# Shaping a nanobody against PulS

The target was the pullulanase secretion protein PulS from Gammaproteobacteria.

Target sequence: MRNFILFPMMAVVLLSGCQQNRPTTLSPAVSGQAQLEQLASVAAGARYLKNKCNRSDLPADEAINRAAINVGKKRGWANIDANLLSQRSAQLYQQLQQDSTPEATKCSQFNRQLAPFIDSLRDNK

Starting nanobody, numbered sequentially along the chain: QVQLQESGGGLVQPGGSLRLSCAASGFFYGFFVQYWVRQAPEKGLEWVSTIFVFGSTPYYKESVKGRFTVSRDNAKNTLYLQMNSLKPEDAAQYYCATFVLFFFPLELDYRGQGTQVTVSS

Computed backbone of the complex, before any changes:
């Protein structure tokens, strides 16, 4: 009787694969709910920068919401309801204020993460 | 250092399970909508699952519902994909992603190297 221990120990040796295998662009078909959530979270983050991070250079909340919708349109997200965006953004802003992450951390991270959106506010005519 | 690092892929038999992880560093990852996407060799990027801010509401591609579970550990700033009952058609390179920067390609800023899932009989 021969002993065979039947575990293919396949430690996947994921070599750092060729970076050329990663796609160069992402074009996902995402749900309208995910589209709304994404735009609302960006708008809420921008509102946080304005109200909590001394970014008084940022425009009124209505202009921030319009800019978020316009960014969505450029991505082919053409059917975002402005009232639902405003409502969801306000809810996410309240959640963001209640989040226990230190304010300085939120300010630093949002200034980095939202920089392209903030730049689009200045260029949006 | 990559801002997003996927891990947990491997070789499994059909019906097996894997848990993928996406470790984020250097930003407030949990506030934005997060995605799992995958790419098989001859295919474009395919959406797999979405989780809303702070890990609130998951959504799934129909073919993975009931088999895959997306979740998030906000304290560790880590996104997970639990994959059960794996099928050969699930074999792909898996990536986590976010769309915070709408004006940049995701492959450079908000996607890591990916992690390979291989399913073989």
């Amino acid at each position: 009787m021969r002993n065979f221990i039947l575990f293919p120990m396949m430690a996947v040796v994921l070599l750092s694969g060729c970076q050329q295998n990663r796609p160069t662009t992402l074009s996902p078909a995402v749900s309208g709910q995910a589209q709304l959530e994404q735009l609302a979270s960006v708008a809420a983050g921008a509102r946080y920068l304005k109200n909590k991070c001394n970014r008084s250079d940022l425009p009124a909340d209505e202009a921030i919401n319009r800019a978020a919708i316009n960014v969505g349109k450029k991505r082919g997200w053409a059917n975002i309801d402005a009232n639902l965006l405003s409502q969801r953004s306000a809810q996410l802003y309240q959640q963001l204020q209640q989040d226990s992450t230190p304010e300085a951390t939120k300010c630093s991270q949002f200034n980095r993460q939202l920089a392209p959106f903030i730049d689009s506010l200045r260029d949006n005519k | 250092q990559v801002q997003l690092q996927e891990s947990g892929g491997g070789l499994v038999q059909p019906g097996g399970s894997l848990r993928l992880s996406c470790a984020a560093s250097g930003f407030f990852y949990g506030f934005f909508v997060q995605y799992w996407v995958r790419q098989a060799p001859e295919k474009g990027l395919e959406w797999v699952s979405t989780i809303f801010v702070f890990g609130s509401t998951p959504y799934y591609k129909e073919s993975v519902k009931g088999r895959f579970t997306v979740s998030r550990d906000n304290a560790k700033n880590t996104l997970y994909l639990q994959m059960n009952s794996l099928k050969p058609e699930d074999a792909a390179q898996y990536y986590c992603a976010t769309f915070v920067l709408f004006f940049f390609p995701l492959e450079l800023d908000y996607r890591g190297q990916g992690t390979q899932v291989t399913v073989s009989s």

Every structure and effect on binding described here is a computer prediction rather than a measurement.

## CDR2 and its neighbours

The first variant, Phe54Tyr/Val100Leu, was predicted to be neutral. Binder Phe54 had rested against target Gln95 and Asp99. Tyrosine kept the Gln95 contact and, with its added hydroxyl, formed a hydrogen bond to Asp99, while the leucine met target Gln113 just as valine had. The new bond brought no evident gain, and the starting nanobody remained the working design, the base for further replacements.

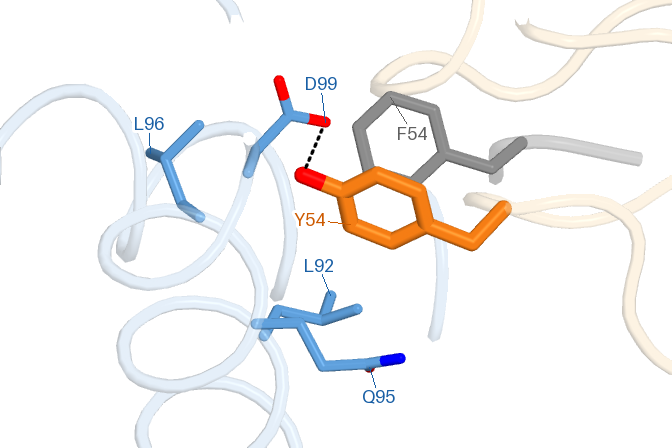
Phe54Tyr, with the old side chain in gray, the new one in orange and target Leu92, Gln95, Leu96 and Asp99 in blue. The close-ups each come from a single predicted structure, whose polar contacts are dashed; the text goes by what most predictions agree on, which may be fewer bonds.

Phe54Tyr/Phe99Pro/Phe103Gly also came out about level in silico and was set aside. The tyrosine again bonded to target Asp99. Binder Pro99 stayed against target Gln38 but lost the backbone hydrogen bond to it, and Gly103 gave up the former ring's contacts with target Val71 and Ser120. Those two CDR3 rings seemed dispensable in this combination.

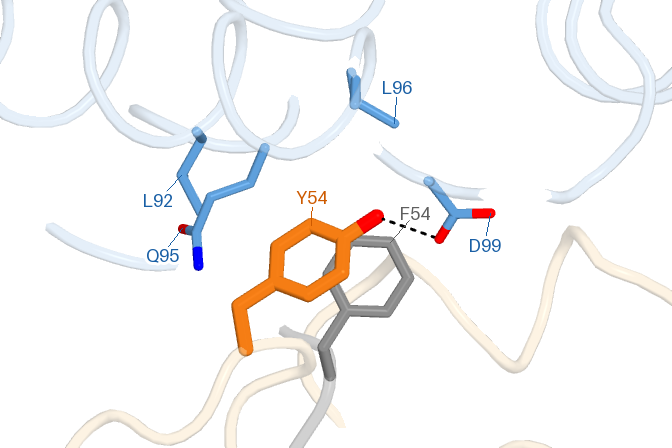
Phe54Tyr near target Gln95 and Asp99, with the old binder laid onto the new pose.

Phe54Gln/Val100Tyr underperformed the working design in silico. It removed the ring beside target Gln95 and Asp99 and added bulk at the position facing target Gln113. No reliable binding arrangement emerged, so the cause remained unclear.

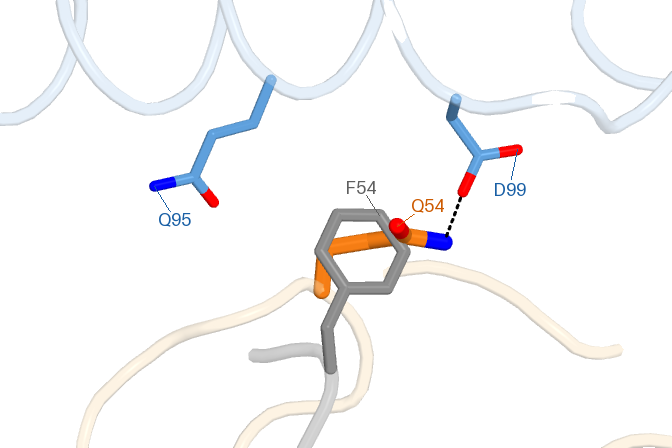
Phe54Gln with target Gln95 and Asp99.

Tyr59Thr/Tyr110Ile was expected to hurt. Binder Tyr59 had lain against target Gln33 and hydrogen-bonded to it, whereas binder Tyr110 had no consistent partner. Threonine may have been too short to reach, but the modelled complex was too uncertain to tell.

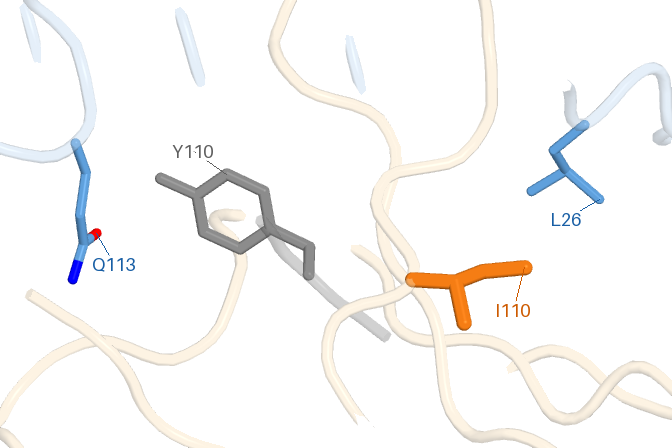
Tyr110Ile with target Leu26 and Gln113, the variant laid onto the earlier pose.

## CDR3 and the surface around target Ser41

Phe103Ser/Leu108Phe outperformed the starting nanobody in silico and became the working design. Binder residue 103 exchanged its packing against target Val71 and Ser120 for a glancing contact with target Arg75, and residue 108 had no lasting contact before or after. The benefit may have come from a shift in the pose, which brought binder Phe31 onto target Leu92 and binder Trp47 onto target Leu26.

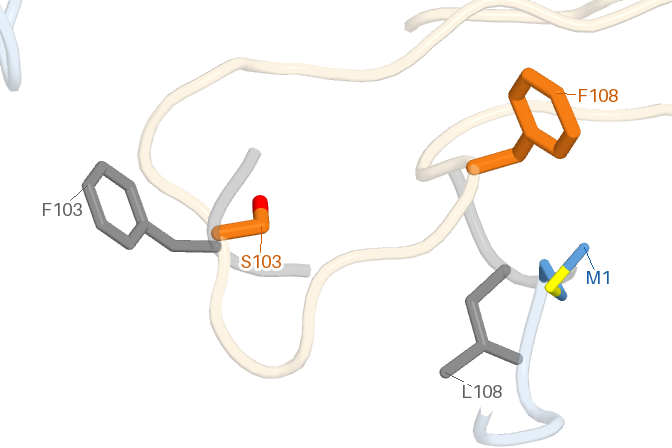
Phe103Ser/Leu108Phe with target Met1, the old binder laid onto the new pose.

Phe31Leu/Val53Ser/Val100Ser was predicted to stabilize the complex greatly, and all three replacements joined the working design. Binder Leu31 kept the ring's contacts with target Ser41, Leu92, Leu96 and Phe110 and added a backbone hydrogen bond to Ser41. Binder Ser53 retained valine's backbone bond to target Glu37 and gained hydrogen bonds to Glu37 and Ser41, while residue 100 lost its bond to target Arg75.

A flexible leucine in a greasy hollow and a small hydroxyl at its polar edge plausibly suited this surface, although no single replacement could be credited.

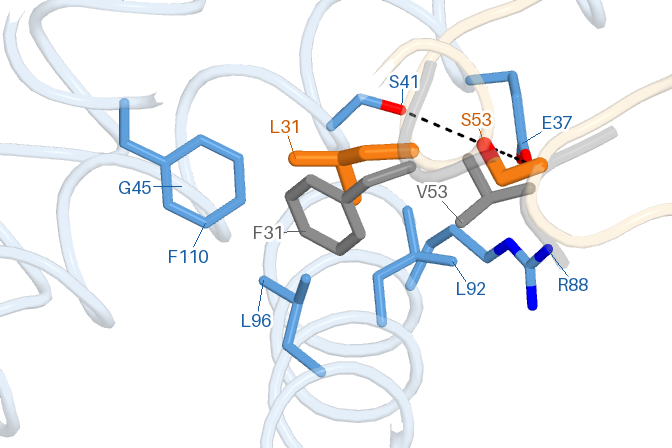
Phe31Leu/Val53Ser among target Glu37, Ser41, Leu92, Leu96 and Phe110.

## The patch around target Leu96 and Phe110

Phe28Glu/Thr50Tyr/Phe54Tyr was predicted to be strongly deleterious. Binder Phe28 had nestled among target Leu96, Asp99, Thr101, Lys106 and Phe110. Glutamate left that site for a salt bridge with target Arg112, and the binder shifted so that its Tyr54 occupied much of the vacancy and its Tyr50 met target Gln33 and Glu37. Since Tyr54 had been tolerated earlier, the charge at 28 or the bulk at 50 seemed likelier causes.

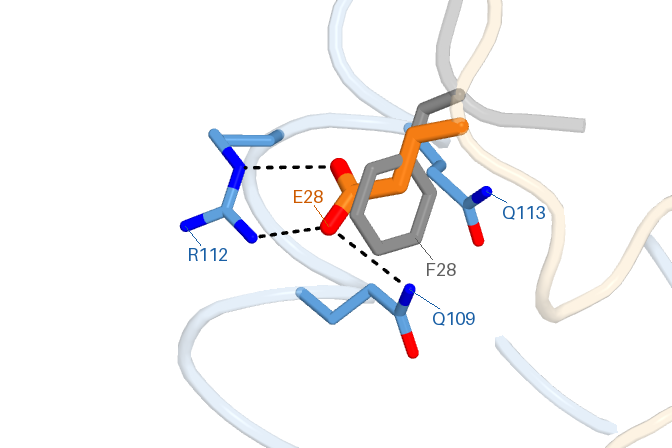
Phe28Glu with target Gln109, Arg112 and Gln113, the old binder laid onto the new pose.

Leu31Tyr/Phe108Tyr underperformed by a wide margin in silico. Of leucine's four target partners, Tyr31 kept only Phe110, and binder Phe28 lost target Leu96, Asp99 and Lys106. Binder residue 108 had little contact in either form, suggesting that the larger, more polar ring at 31 had unseated CDR1.

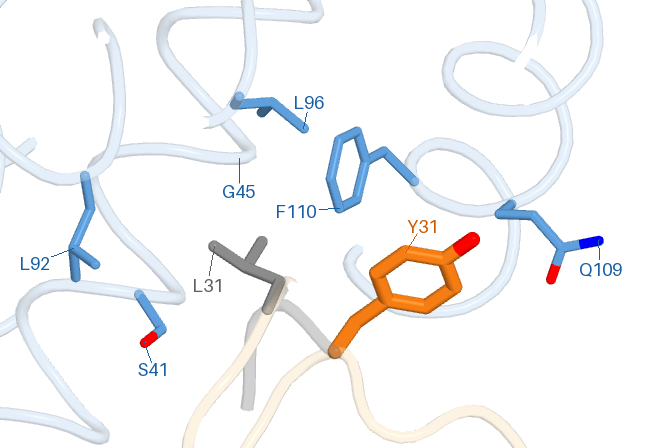
Leu31Tyr with target Ser41, Leu92, Leu96 and Phe110.

Phe54His/Phe104Asp/Tyr110Glu was expected to hurt badly. In the working design, Phe54 covered target Leu92, Gln95 and Leu96, but histidine reached only Gln95. Neither new acid found a steady partner, even though binder Phe104 had grazed target Arg75. Uncovering the two leucines probably contributed.

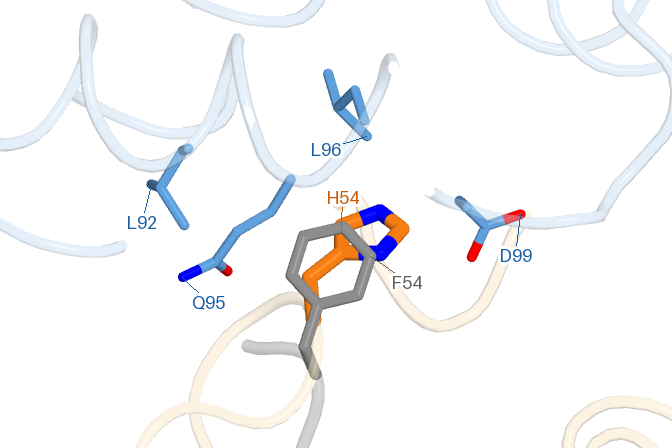
Phe54His beside target Leu92, Gln95, Leu96 and Asp99.

Phe28Tyr/Leu106Glu/Phe108Glu was predicted to destabilize the complex. Binder Tyr28 largely held its site and hydrogen-bonded to target Asp99. However, Glu106 lost leucine's packing against target Arg75, and Glu108 only brushed target Arg22. Neither acid formed a salt bridge, and binder Leu31 and Ser53 both slipped off target Leu92, losses that may have outweighed the new bond.

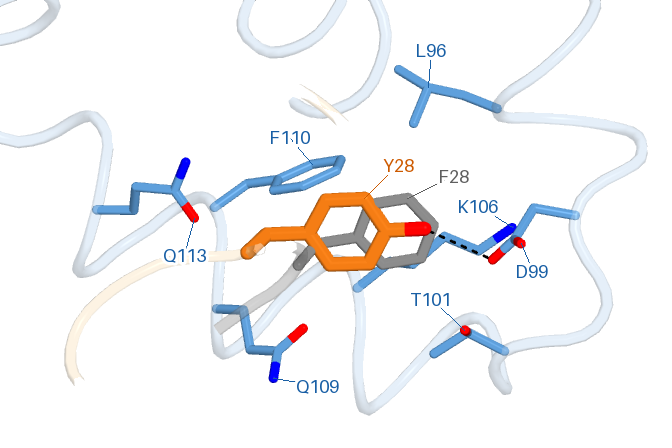
Phe28Tyr among target Leu96, Asp99, Thr101, Lys106 and Phe110.

## Around target Gln38 and Arg75

Thr50Phe/Ser103Met/Tyr110Glu underperformed in silico. The new ring reached target Ala34, but Met103 lost serine's backbone hydrogen bond to target Arg75, and binder residue 110 still had no regular partner. The backbone bond between binder Phe99 and target Gln38 also disappeared, so the added bulk may have displaced useful polar contacts.

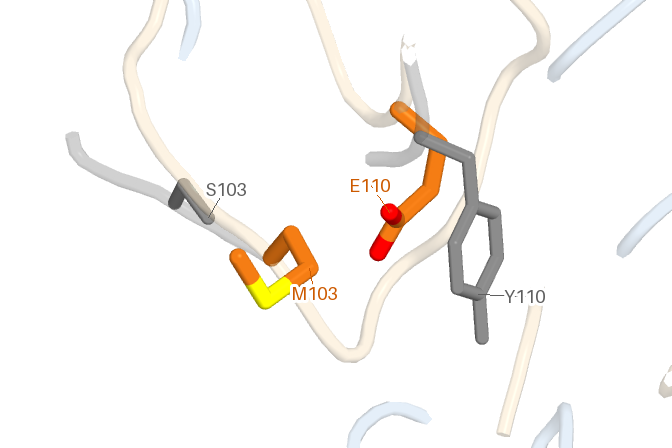
Tyr110Glu and Ser103Met, with the old binder laid onto the new pose and no target residue close enough to draw.

For Phe28Tyr/Phe32Met, the predicted effect was deleterious. Binder Tyr28 again bonded to target Asp99, this time losing target Leu96 and Lys106. Binder Phe32 had pressed against target Gln38 and Ser41, whereas methionine merely skimmed target Gln38 and Gln113. A flexible chain may have supported this region less well than a flat ring.

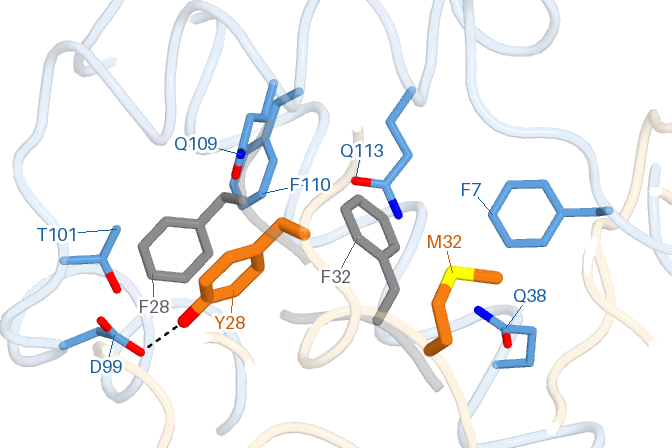
Phe28Tyr/Phe32Met with target Gln38, Asp99, Thr101, Phe110 and Gln113.

Tyr35Leu/Ser53Lys/Phe102Met was predicted to destabilize the complex severely. Lysine lost all of serine's hydrogen bonds to target Glu37 and Ser41 and made no salt bridge in return, perhaps because it was too long for the site. Binder Leu35 lost a faint contact with target Ala34. Met102 kept target Pro116 and Phe117 but traded target Val71 for Val42 and a backbone bond to Arg75.

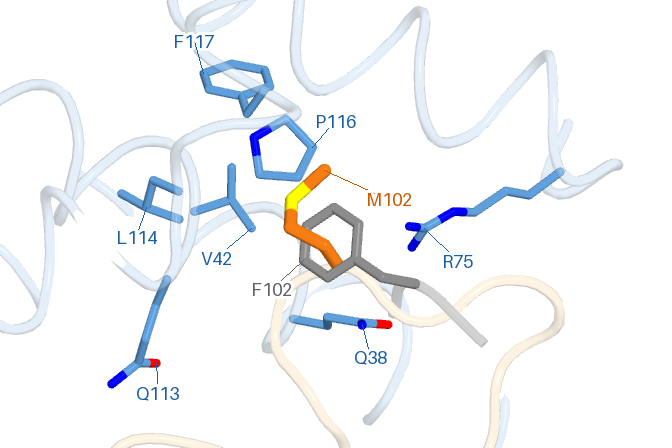
Phe102Met with target Val42, Arg75, Pro116 and Phe117, the old binder laid onto the new pose.

Phe27Leu/Phe102Leu/Phe104Trp was expected to hurt. Binder Leu102 preserved the contacts with target Val71, Pro116 and Phe117, and Trp104 stayed at the fringe of target Arg75. The clearer change was at binder position 27, which swapped packing against target Gln113 for a backbone bond to target Gln109. Either smaller side chain could have buried less surface.

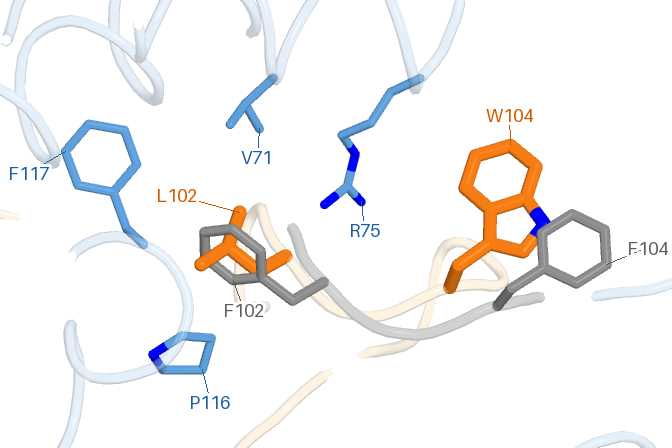
Phe102Leu/Phe104Trp near target Val71, Arg75, Pro116 and Phe117.

## The middle of CDR1

Leu31Asn/Phe52His heavily underperformed the working design in silico. Asparagine left leucine's hollow and made only light contact with target Gln38 and Gln113. Binder residue 52 moved from target Gln33 and Ala34 toward target Ser41 and Leu92, and binder Phe28 lost several partners. Asparagine is close to leucine in size, so its polarity was a plausible problem.

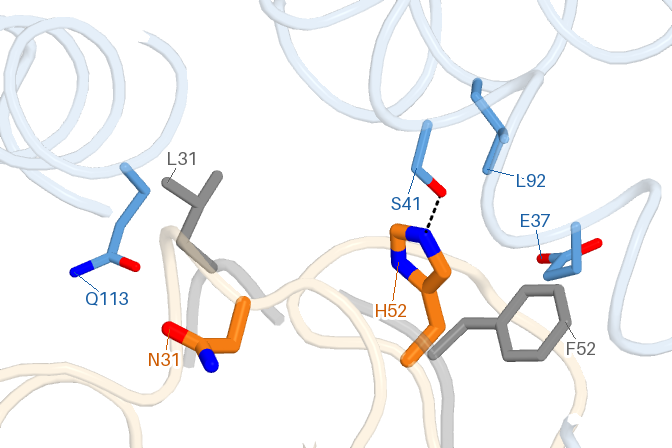
Leu31Asn/Phe52His with target Glu37, Ser41, Leu92 and Gln113, the old binder laid onto the new pose.

Phe28Tyr/Leu31Lys/Phe108Thr was predicted to be deleterious. The nanobody adopted a different pose, in which its Tyr28 and Thr108 had no stable contacts and Lys31 made only a backbone bond to target Gln113. The cost of burying a charge against target Leu96 and Phe110 may have driven the rearrangement.

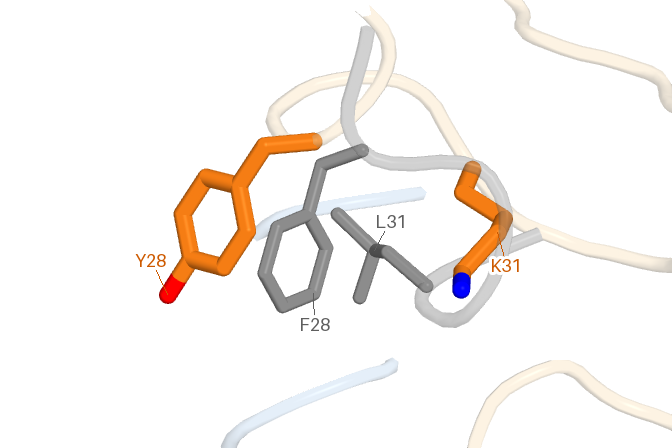
Phe28Tyr/Leu31Lys, with the old binder laid onto the new pose and no target residue near enough to show.

Leu31Phe/Thr50Tyr/Leu101Ile was expected to hurt considerably. The restored Phe31 still met target Leu96 and Phe110 but missed Leu92, and Tyr50 scarcely reached target Ala34. Binder Leu101 had fitted among target Gln38, Leu39, Val42 and Trp77. Isoleucine kept only Val42, adding a backbone bond to target Arg75. Its branch nearer the backbone may have fitted poorly, though the three effects could not be separated.

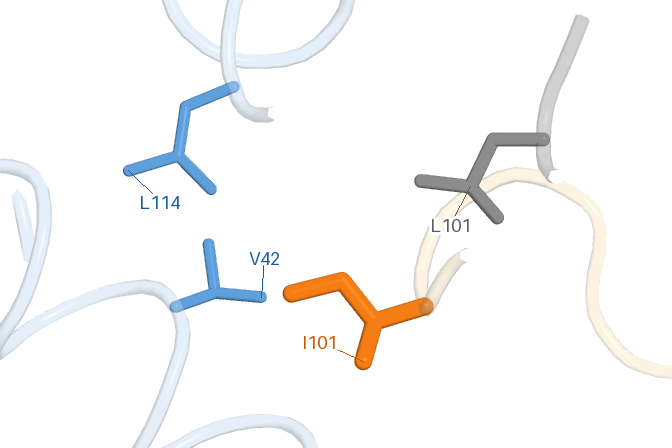
Leu101Ile with target Val42 and Leu114, the old binder laid onto the new pose.

## What PulS wants from a binder

The best design carried Phe31Leu/Val53Ser/Val100Ser/Phe103Ser/Leu108Phe. It far outperformed the starting nanobody in silico, with a confidently modelled interface.

Final sequence: QVQLQESGGGLVQPGGSLRLSCAASGFFYGLFVQYWVRQAPEKGLEWVSTIFSFGSTPYYKESVKGRFTVSRDNAKNTLYLQMNSLKPEDAAQYYCATFSLFSFPLEFDYRGQGTQVTVSS

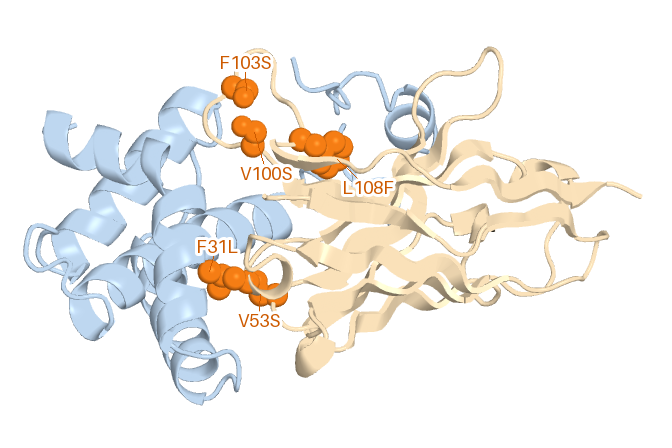
The final complex, with PulS in pale blue, the nanobody in pale orange and side chains that differ from the start as orange spheres.

The predictions favored nonpolar cover for target Leu92, Leu96 and Phe110, supplied by binder Phe28, Leu31 and Phe54. Beside that patch, they favored a small hydrogen-bonding serine at binder position 53, facing target Glu37 and Ser41. Aromatic rings at binder positions 27, 32 and 52 extended the packing. In CDR3, Leu101 lay against target Val42 and Trp77, and Phe102 against target Val71, Pro116 and Phe117, with backbone bonds from binder residues 99 and 103 to target Gln38 and Arg75 on either side.

The predictions disfavored variants with charge at binder positions 28, 31 or 53, a ring or polar group in place of Leu31, glutamine or histidine at 54, or an aromatic at 50. Variants that added acids to CDR3 also fell behind. Because replacements always came in groups, these preferences are inferences, but an extra hydrogen bond or salt bridge repeatedly failed to give a predicted gain when hydrophobic packing was lost alongside it.